# A nanobody against the helical surface of FliS

A single tryptophan, the only one in the target, sat among the aliphatic side chains of the helical surface where this nanobody was modelled. The target was the flagellar secretion chaperone FliS from Acidobacteriota. All structures were computed, and every effect on binding was judged from a predicted interface, not measured.

Target sequence: MHNKGAQAYLQTHVQSRTPVELVVMLYDGAIRFLGQARDAMASGDLVVKRHALSRGLAIVQELQHMLNMEAGGEVAQRLDGLYTYVLGRCYEANVQRDTKGLEEAIRLLTPLRDAWASVAATPTTPGA

Starting nanobody: QVQLVESGGGVVQPGRSLRLSCAASGFTFIEIKMGWYRQAPGKQRELVASIIGGLGKTNYADSVKGRFTISRDNSKNTMYLQMNSLKPEDTAVYYCATLAVDLDRLPKSYHWGQGTQVTVSS

The two are predicted to dock like this:
Amino acid sequence: MHNKGAQAYLQTHVQSRTPVELVVMLYDGAIRFLGQARDAMASGDLVVKRHALSRGLAIVQELQHMLNMEAGGEVAQRLDGLYTYVLGRCYEANVQRDTKGLEEAIRLLTPLRDAWASVAATPTTPGA
Amino acid sequence: QVQLVESGGGVVQPGRSLRLSCAASGFTFIEIKMGWYRQAPGKQRELVASIIGGLGKTNYADSVKGRFTISRDNSKNTMYLQMNSLKPEDTAVYYCATLAVDLDRLPKSYHWGQGTQVTVSS
């Protein structure tokens, strides 16, 4: 019941969005959950950390699944490698109980989120 | 630094074809959007065709759909615009451009080539 409203919101949002807008939503979710995991790890709240980390990692894996390795070419391969690296850093952070891997994951995802958001704004002319 | 160099422009008769190339050099960037833009004399620059990096989706201006095809050769780090059935209205300077992220030097950046002239005249 408690996730029912969130799931309905996400499903409605996803169905009405372009693929790039969906990517932005997933980036925002991943950054938020990885941040929650970082904070919970730092405060020793293992229950919150496990939940937030699991959700953040699942979102990064979904981003990886969305890649078109055939049509996306080298960029898809680079993003795939980046997502694999992010997942690895997050697993290391969890095992070592050290927030640095989570902090790095957020730092890497944030500028990509901003770039995807620029594309989602449907610009006909890139900024100069 | 990303550098983009266009080639393949020229003067052609209506109904003919040209293939533009955009060679990219110099970097470990993630190119989120790559595209061709054009600017005719006295007009604003407009998007002609684009590819969304990683997703492979293409987009075309209505005025070129069915005539122009954007593609990329990953092995040569080169993007192409195949322009068929050219019309006088296609006369413009054509630019390639990319929105990219350099993970070492944030934030995102826009890169433009210097342009190549396409003239379609009888």

Each step applied one or more swaps to the baseline, the best design up to that point.

## CDR3 and the helix around target Leu112

Step 1 put lysine in place of Leu103, and its predicted effect was to reduce binding sharply. The leucine had rested against target Leu82 and Leu112, whereas the variant could not be placed with confidence. A charge was probably a poor match for that greasy patch.

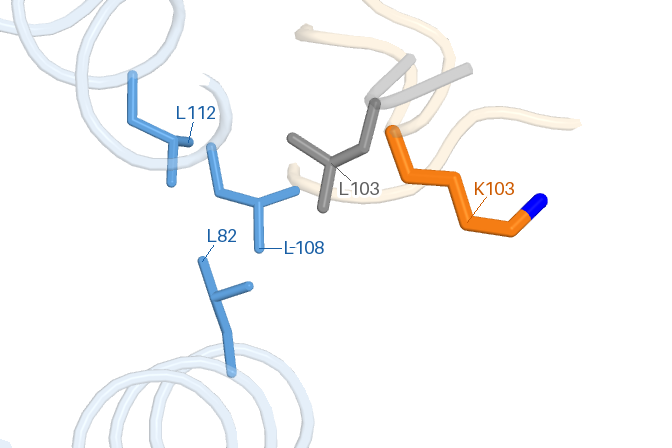
Lysine in place of Leu103 near target Leu82, Leu108 and Leu112, with the old side chain gray, the new one orange and target residues blue. Here and below, any dashes link polar atoms that lie close in one sampled model; the description keeps to bonds found in a majority of the models.

In step 2, isoleucine in place of Leu103, valine in place of Leu106, glycine in place of Lys108 and phenylalanine in place of Tyr110 rendered the modelled binder less sticky. Besides reshaping position 103, this removed a side chain that had lain on target Ala115 and Ser118, and took the hydroxyl from a ring beside target Pro126 and Gly127. Binder Leu106 had lacked a steady partner. No reliable pose emerged, and no one swap could be blamed.

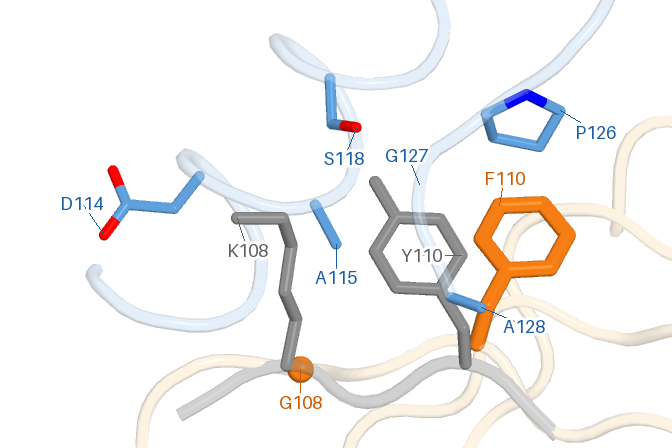
Phenylalanine in place of Tyr110 and glycine in place of Lys108, with target Ala115, Ser118, Pro126 and Gly127.

Aspartate in place of Leu99, step 3, appeared to impair predicted binding severely. The leucine had covered target Ala115, and the variant's placement was uncertain. Burying a carboxylate against a methyl group would cost it water and offer no hydrogen bond in return, a likely reason for the loss.

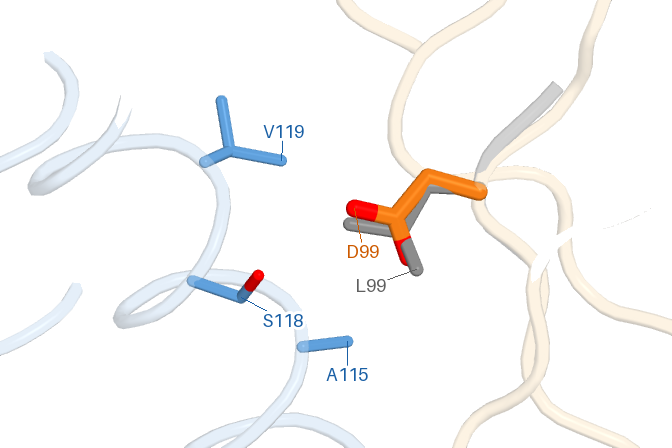
Aspartate in place of Leu99, with target Ala115, Ser118 and Val119.

Step 4 logged lysine in place of Pro107. Predicted affinity improved, and this became the baseline. The proline had made no lasting contact and the lysine only grazed target Pro111, while binder Leu103 lost its contact with target Leu82. These contacts did not explain the gain, though removing proline's backbone constraint may have helped the loop settle.

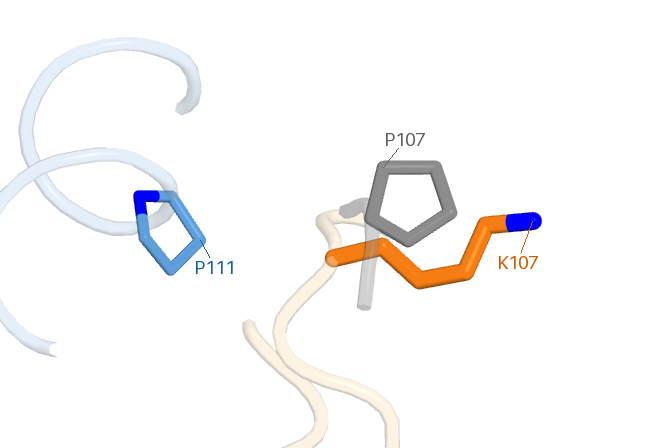
Lysine in place of Pro107, with target Pro111.

## The loops around target Ala115 and Trp116

Step 5 combined tryptophan in place of Phe27, methionine in place of Ile52, glutamine in place of Val101 and histidine in place of Tyr110. What they did to computed binding was reduce it greatly. In the baseline, Phe27 had brushed target Arg78, Ile52 had met target Val20 and Trp116, and Val101 had met target Pro111 and Leu112. Binder Tyr110 had hydrogen-bonded to target Ser118 and touched target Gly127. The variant had no dependable pose, and a polar glutamine on a nonpolar patch was only one possible cause.

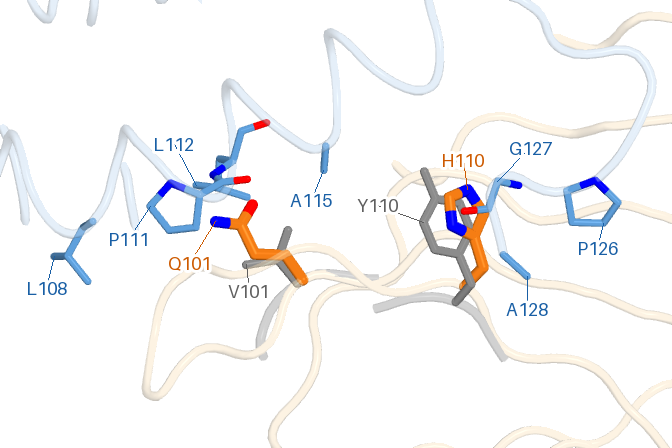
Glutamine in place of Val101 and histidine in place of Tyr110, laid onto the earlier pose, with target Pro111, Leu112, Pro126 and Gly127.

In step 6, glycine in place of Ala100 left the binder far less sticky in the prediction. This CDR3 alanine had no regular target contact to lose, so contacts did not account for the drop or for the variant's uncertain placement.

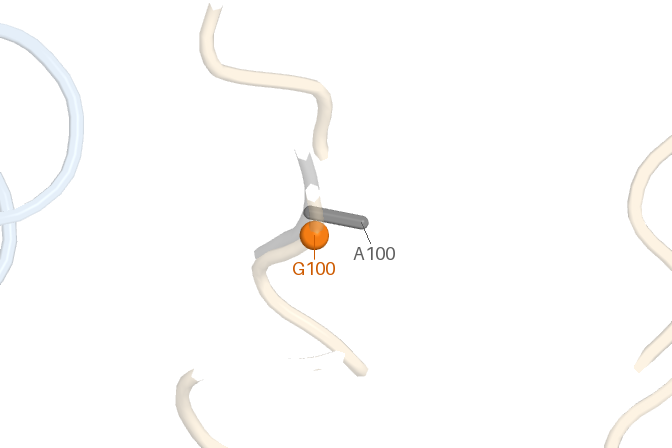
Glycine in place of Ala100, laid onto the earlier pose, with no target residue near enough to draw.

Step 7 brought valine in place of Ile30, methionine in place of Ile32, tryptophan in place of Gly53 and valine in place of Gly54, which together appeared to impair modelled binding heavily. In CDR1, Val30 kept target Leu79 but no longer reached Leu112, while Met32 retained target Ala115 and Trp116. In CDR2, Trp53 leaned on target Val75, which the glycine had only skimmed. Binder Val54 met target Leu67, Val75 and Leu79, replacing a backbone hydrogen bond to target Asn68. CDR3 lost contacts from Leu99 to target Ala115 and from Lys108 to target Asp114, so the added bulk may have shifted the whole fit.

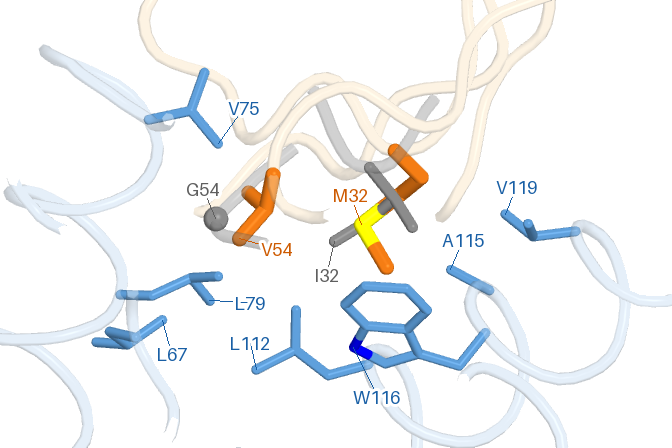
Valine in place of Gly54 and methionine in place of Ile32, with target Leu67, Val75, Leu79, Ala115 and Trp116.

Step 8 logged lysine in place of Leu99. Expected affinity worsened greatly. Packing against target Ala115 gave way to an unresolved pose, as it had with aspartate. Since both charges fared badly, the position probably needed a nonpolar side chain.

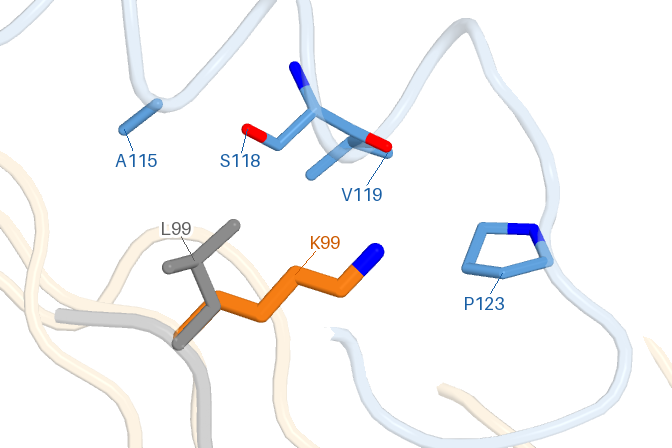
Lysine in place of Leu99, laid onto the earlier pose, with target Ala115, Ser118, Val119 and Pro123.

## The rim of the site

What isoleucine in place of Lys57 did in step 9 was improve predicted binding, and the swap was carried forward. This CDR2 lysine had touched target Pro19 in the starting design but no longer did so steadily. Isoleucine settled against the proline, whose nonpolar ring plausibly suited a compact hydrocarbon better than a mobile, charged chain.

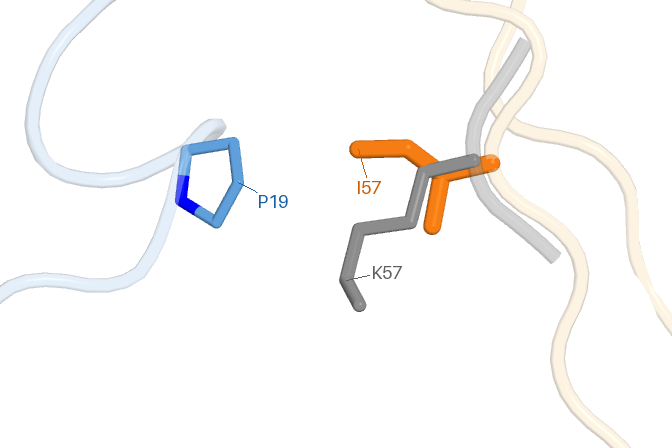
Isoleucine in place of Lys57, with target Pro19.

In step 10, histidine in place of Tyr110 rendered the modelled binder about as sticky as before, and the baseline stood. CDR3 gave up a contact with target Gly127, while binder Asn59 gained one with target Thr124. The tyrosine's hold on the target's tail seemed dispensable, suggesting that this swap alone had not caused the drop in step 5.

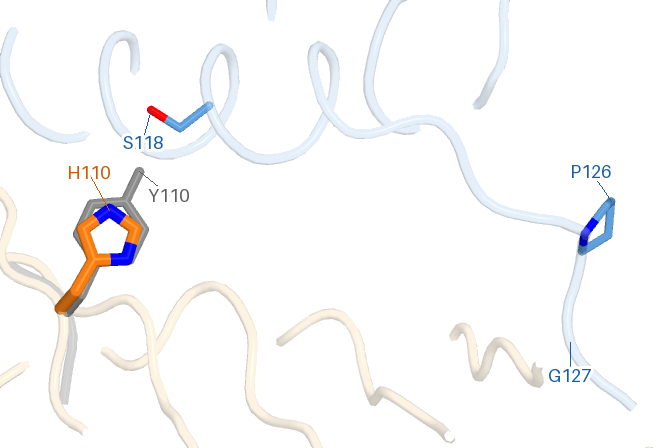
Histidine in place of Tyr110, with target Ser118, Pro126 and Gly127.

Phenylalanine in place of Gly56, step 11, appeared to have essentially no effect on computed binding and was not kept. The new CDR2 ring lay across target Ala71 and Gly72, which the glycine had scarcely reached. Such small residues perhaps offered too shallow a surface to reward it.

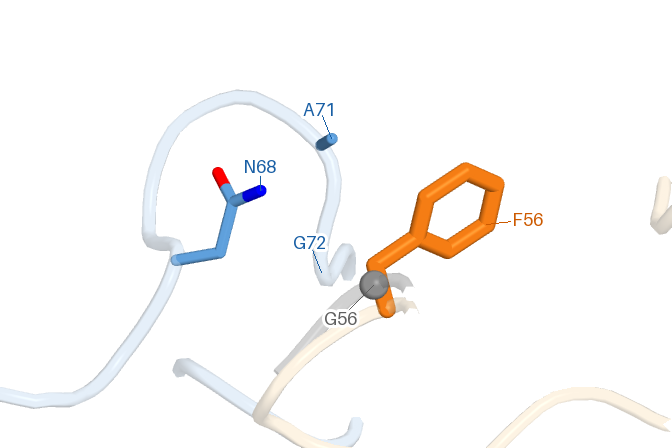
Phenylalanine in place of Gly56, with target Asn68, Ala71 and Gly72.

## The patches at target Val75 and Pro111

Step 12 logged glutamate in place of Gly54, leucine in place of Ala97, phenylalanine in place of Leu99 and leucine in place of Val101. Predicted affinity fell steeply, with no trustworthy pose. Binder Gly54 had bonded to the backbone of target Asn68, while binder Ala97 had no stable contact. A charge near the target's Val75 and Leu79 could have been responsible, as could crowding where Leu99 and Val101 of CDR3 had fitted target Ala115, Pro111 and Leu112.

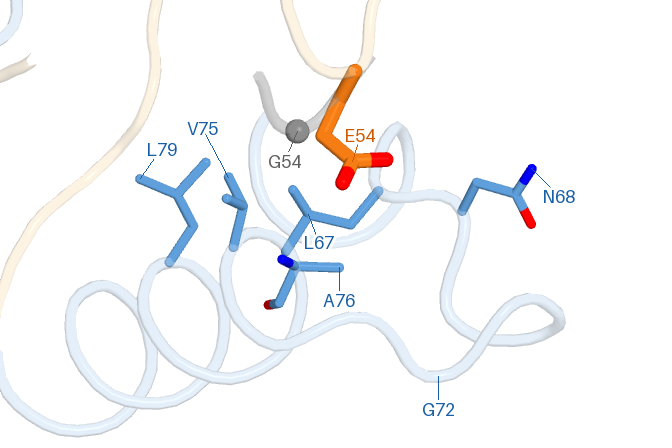
Glutamate in place of Gly54, with target Leu67, Asn68, Val75 and Leu79.

Step 13 combined alanine in place of Gly26, leucine in place of Gly54, glycine in place of Ala100 and asparagine in place of Leu106. Their joint effect was to improve predicted binding, and all four entered the baseline. Binder Leu54 traded the backbone bond with target Asn68 for packing against target Val75, Ala76 and Trp116, spanning two helices. Binder Ala26, at a previously unengaged position, formed a backbone hydrogen bond to target Arg78, as did its neighbour Phe27. Further along CDR1, Ile30 gained target Arg78 and Glu31 gained target Val75.

In CDR3, Asn106 kept the leucine's contact with target Pro111, left target Leu108 and hydrogen-bonded to the backbone of target Arg107. Binder Gly100 only grazed target Ala115. That swap had been very costly alone, so its cost was either outweighed or altered here. No swap could be credited individually.

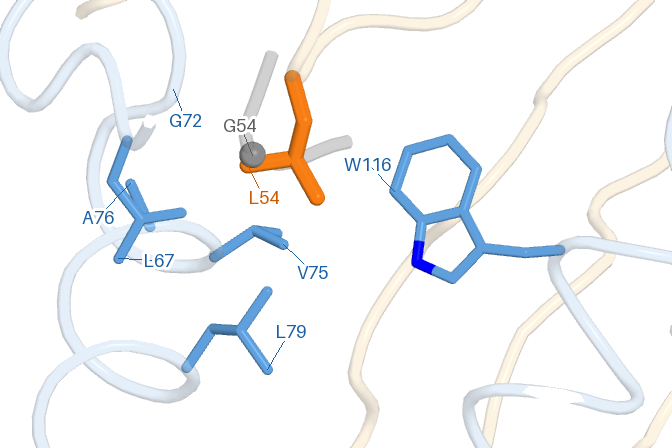
Leucine in place of Gly54, with target Val75, Ala76, Leu79 and Trp116.

In step 14, phenylalanine in place of Gly100 made the binder less sticky in the model. The ring found no steady partner, losing even the glycine's light touch on target Ala115. Binder Leu54 gained target Leu79 and binder Asn74 gained target Gly73, but binder Ala26 lost its bond to target Arg78. As in step 6, this position may have acted through loop shape.

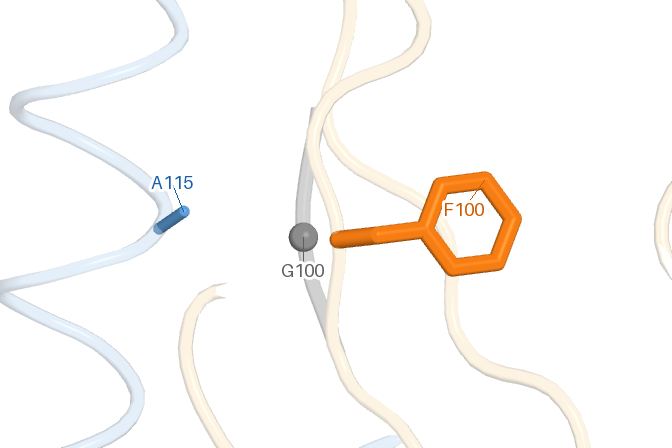
Phenylalanine in place of Gly100, with target Ala115.

Isoleucine in place of Val101, step 15, appeared to impair predicted binding severely. It kept target Pro111 and Leu112 and added Ala115, and binder Asn74 again reached target Gly73. However, binder Ile30 lost target Leu112, and the bond from binder Ala26 to target Arg78 disappeared. One extra carbon may have displaced CDR1 where the two loops shared a target leucine.

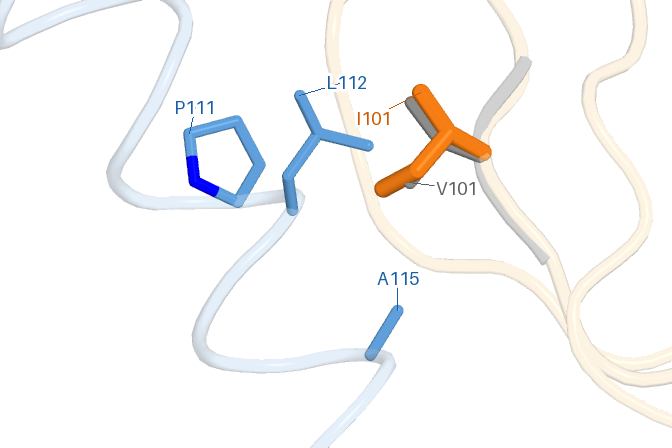
Isoleucine in place of Val101, with target Pro111, Leu112 and Ala115.

Step 16 logged phenylalanine in place of Asn106. Computed affinity worsened. The ring reached target Leu108 but gave up target Pro111 and the hydrogen bond to target Arg107. Binder Lys33 lost its backbone-directed bond to target Val119, binder Leu99 left that same valine, and binder Tyr110 left target Pro123. New contacts from binder Leu54 to target Leu79 and binder Asn74 to target Gly73 apparently did not compensate.

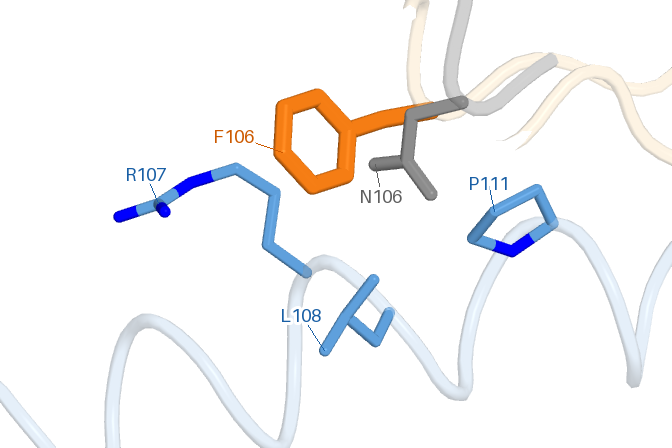
Phenylalanine in place of Asn106, with target Arg107, Leu108 and Pro111.

## The whole interface

The best design came from step 13 and was predicted to bind far better than the start. It carried Ala26, Leu54, Ile57, Gly100, Asn106 and Lys107.

Final nanobody: QVQLVESGGGVVQPGRSLRLSCAASAFTFIEIKMGWYRQAPGKQRELVASIIGLLGITNYADSVKGRFTISRDNSKNTMYLQMNSLKPEDTAVYYCATLGVDLDRNKKSYHWGQGTQVTVSS

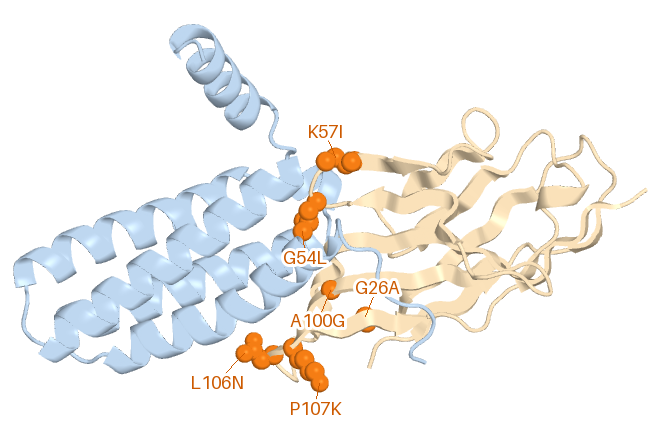
The final complex, with the target pale blue, the binder pale orange and side chains that differ from the start as orange spheres.

The predictions favored an aliphatic core, with binder Ile32, Ile52, Leu54 and Leu55 around target Trp116 and binder Ile57 on target Pro19. Binder Ile30 and Val101 shared target Leu112, and binder Leu99 lay against target Ser118 and Val119. Hydrogen bonds bordered this core, running from the CDR1 backbone to target Arg78, from binder Lys108 to target Ser118, and from binder Lys33 and Asn106 to the target backbone.

They also favored lysine over proline at binder position 107. They disfavored either charge at 99, lysine at 103, phenylalanine at 100 or 106, and even the small increase from valine to isoleucine at 101. On this target, the preferred side chains covered the nonpolar patches without costing neighbouring loops their contacts.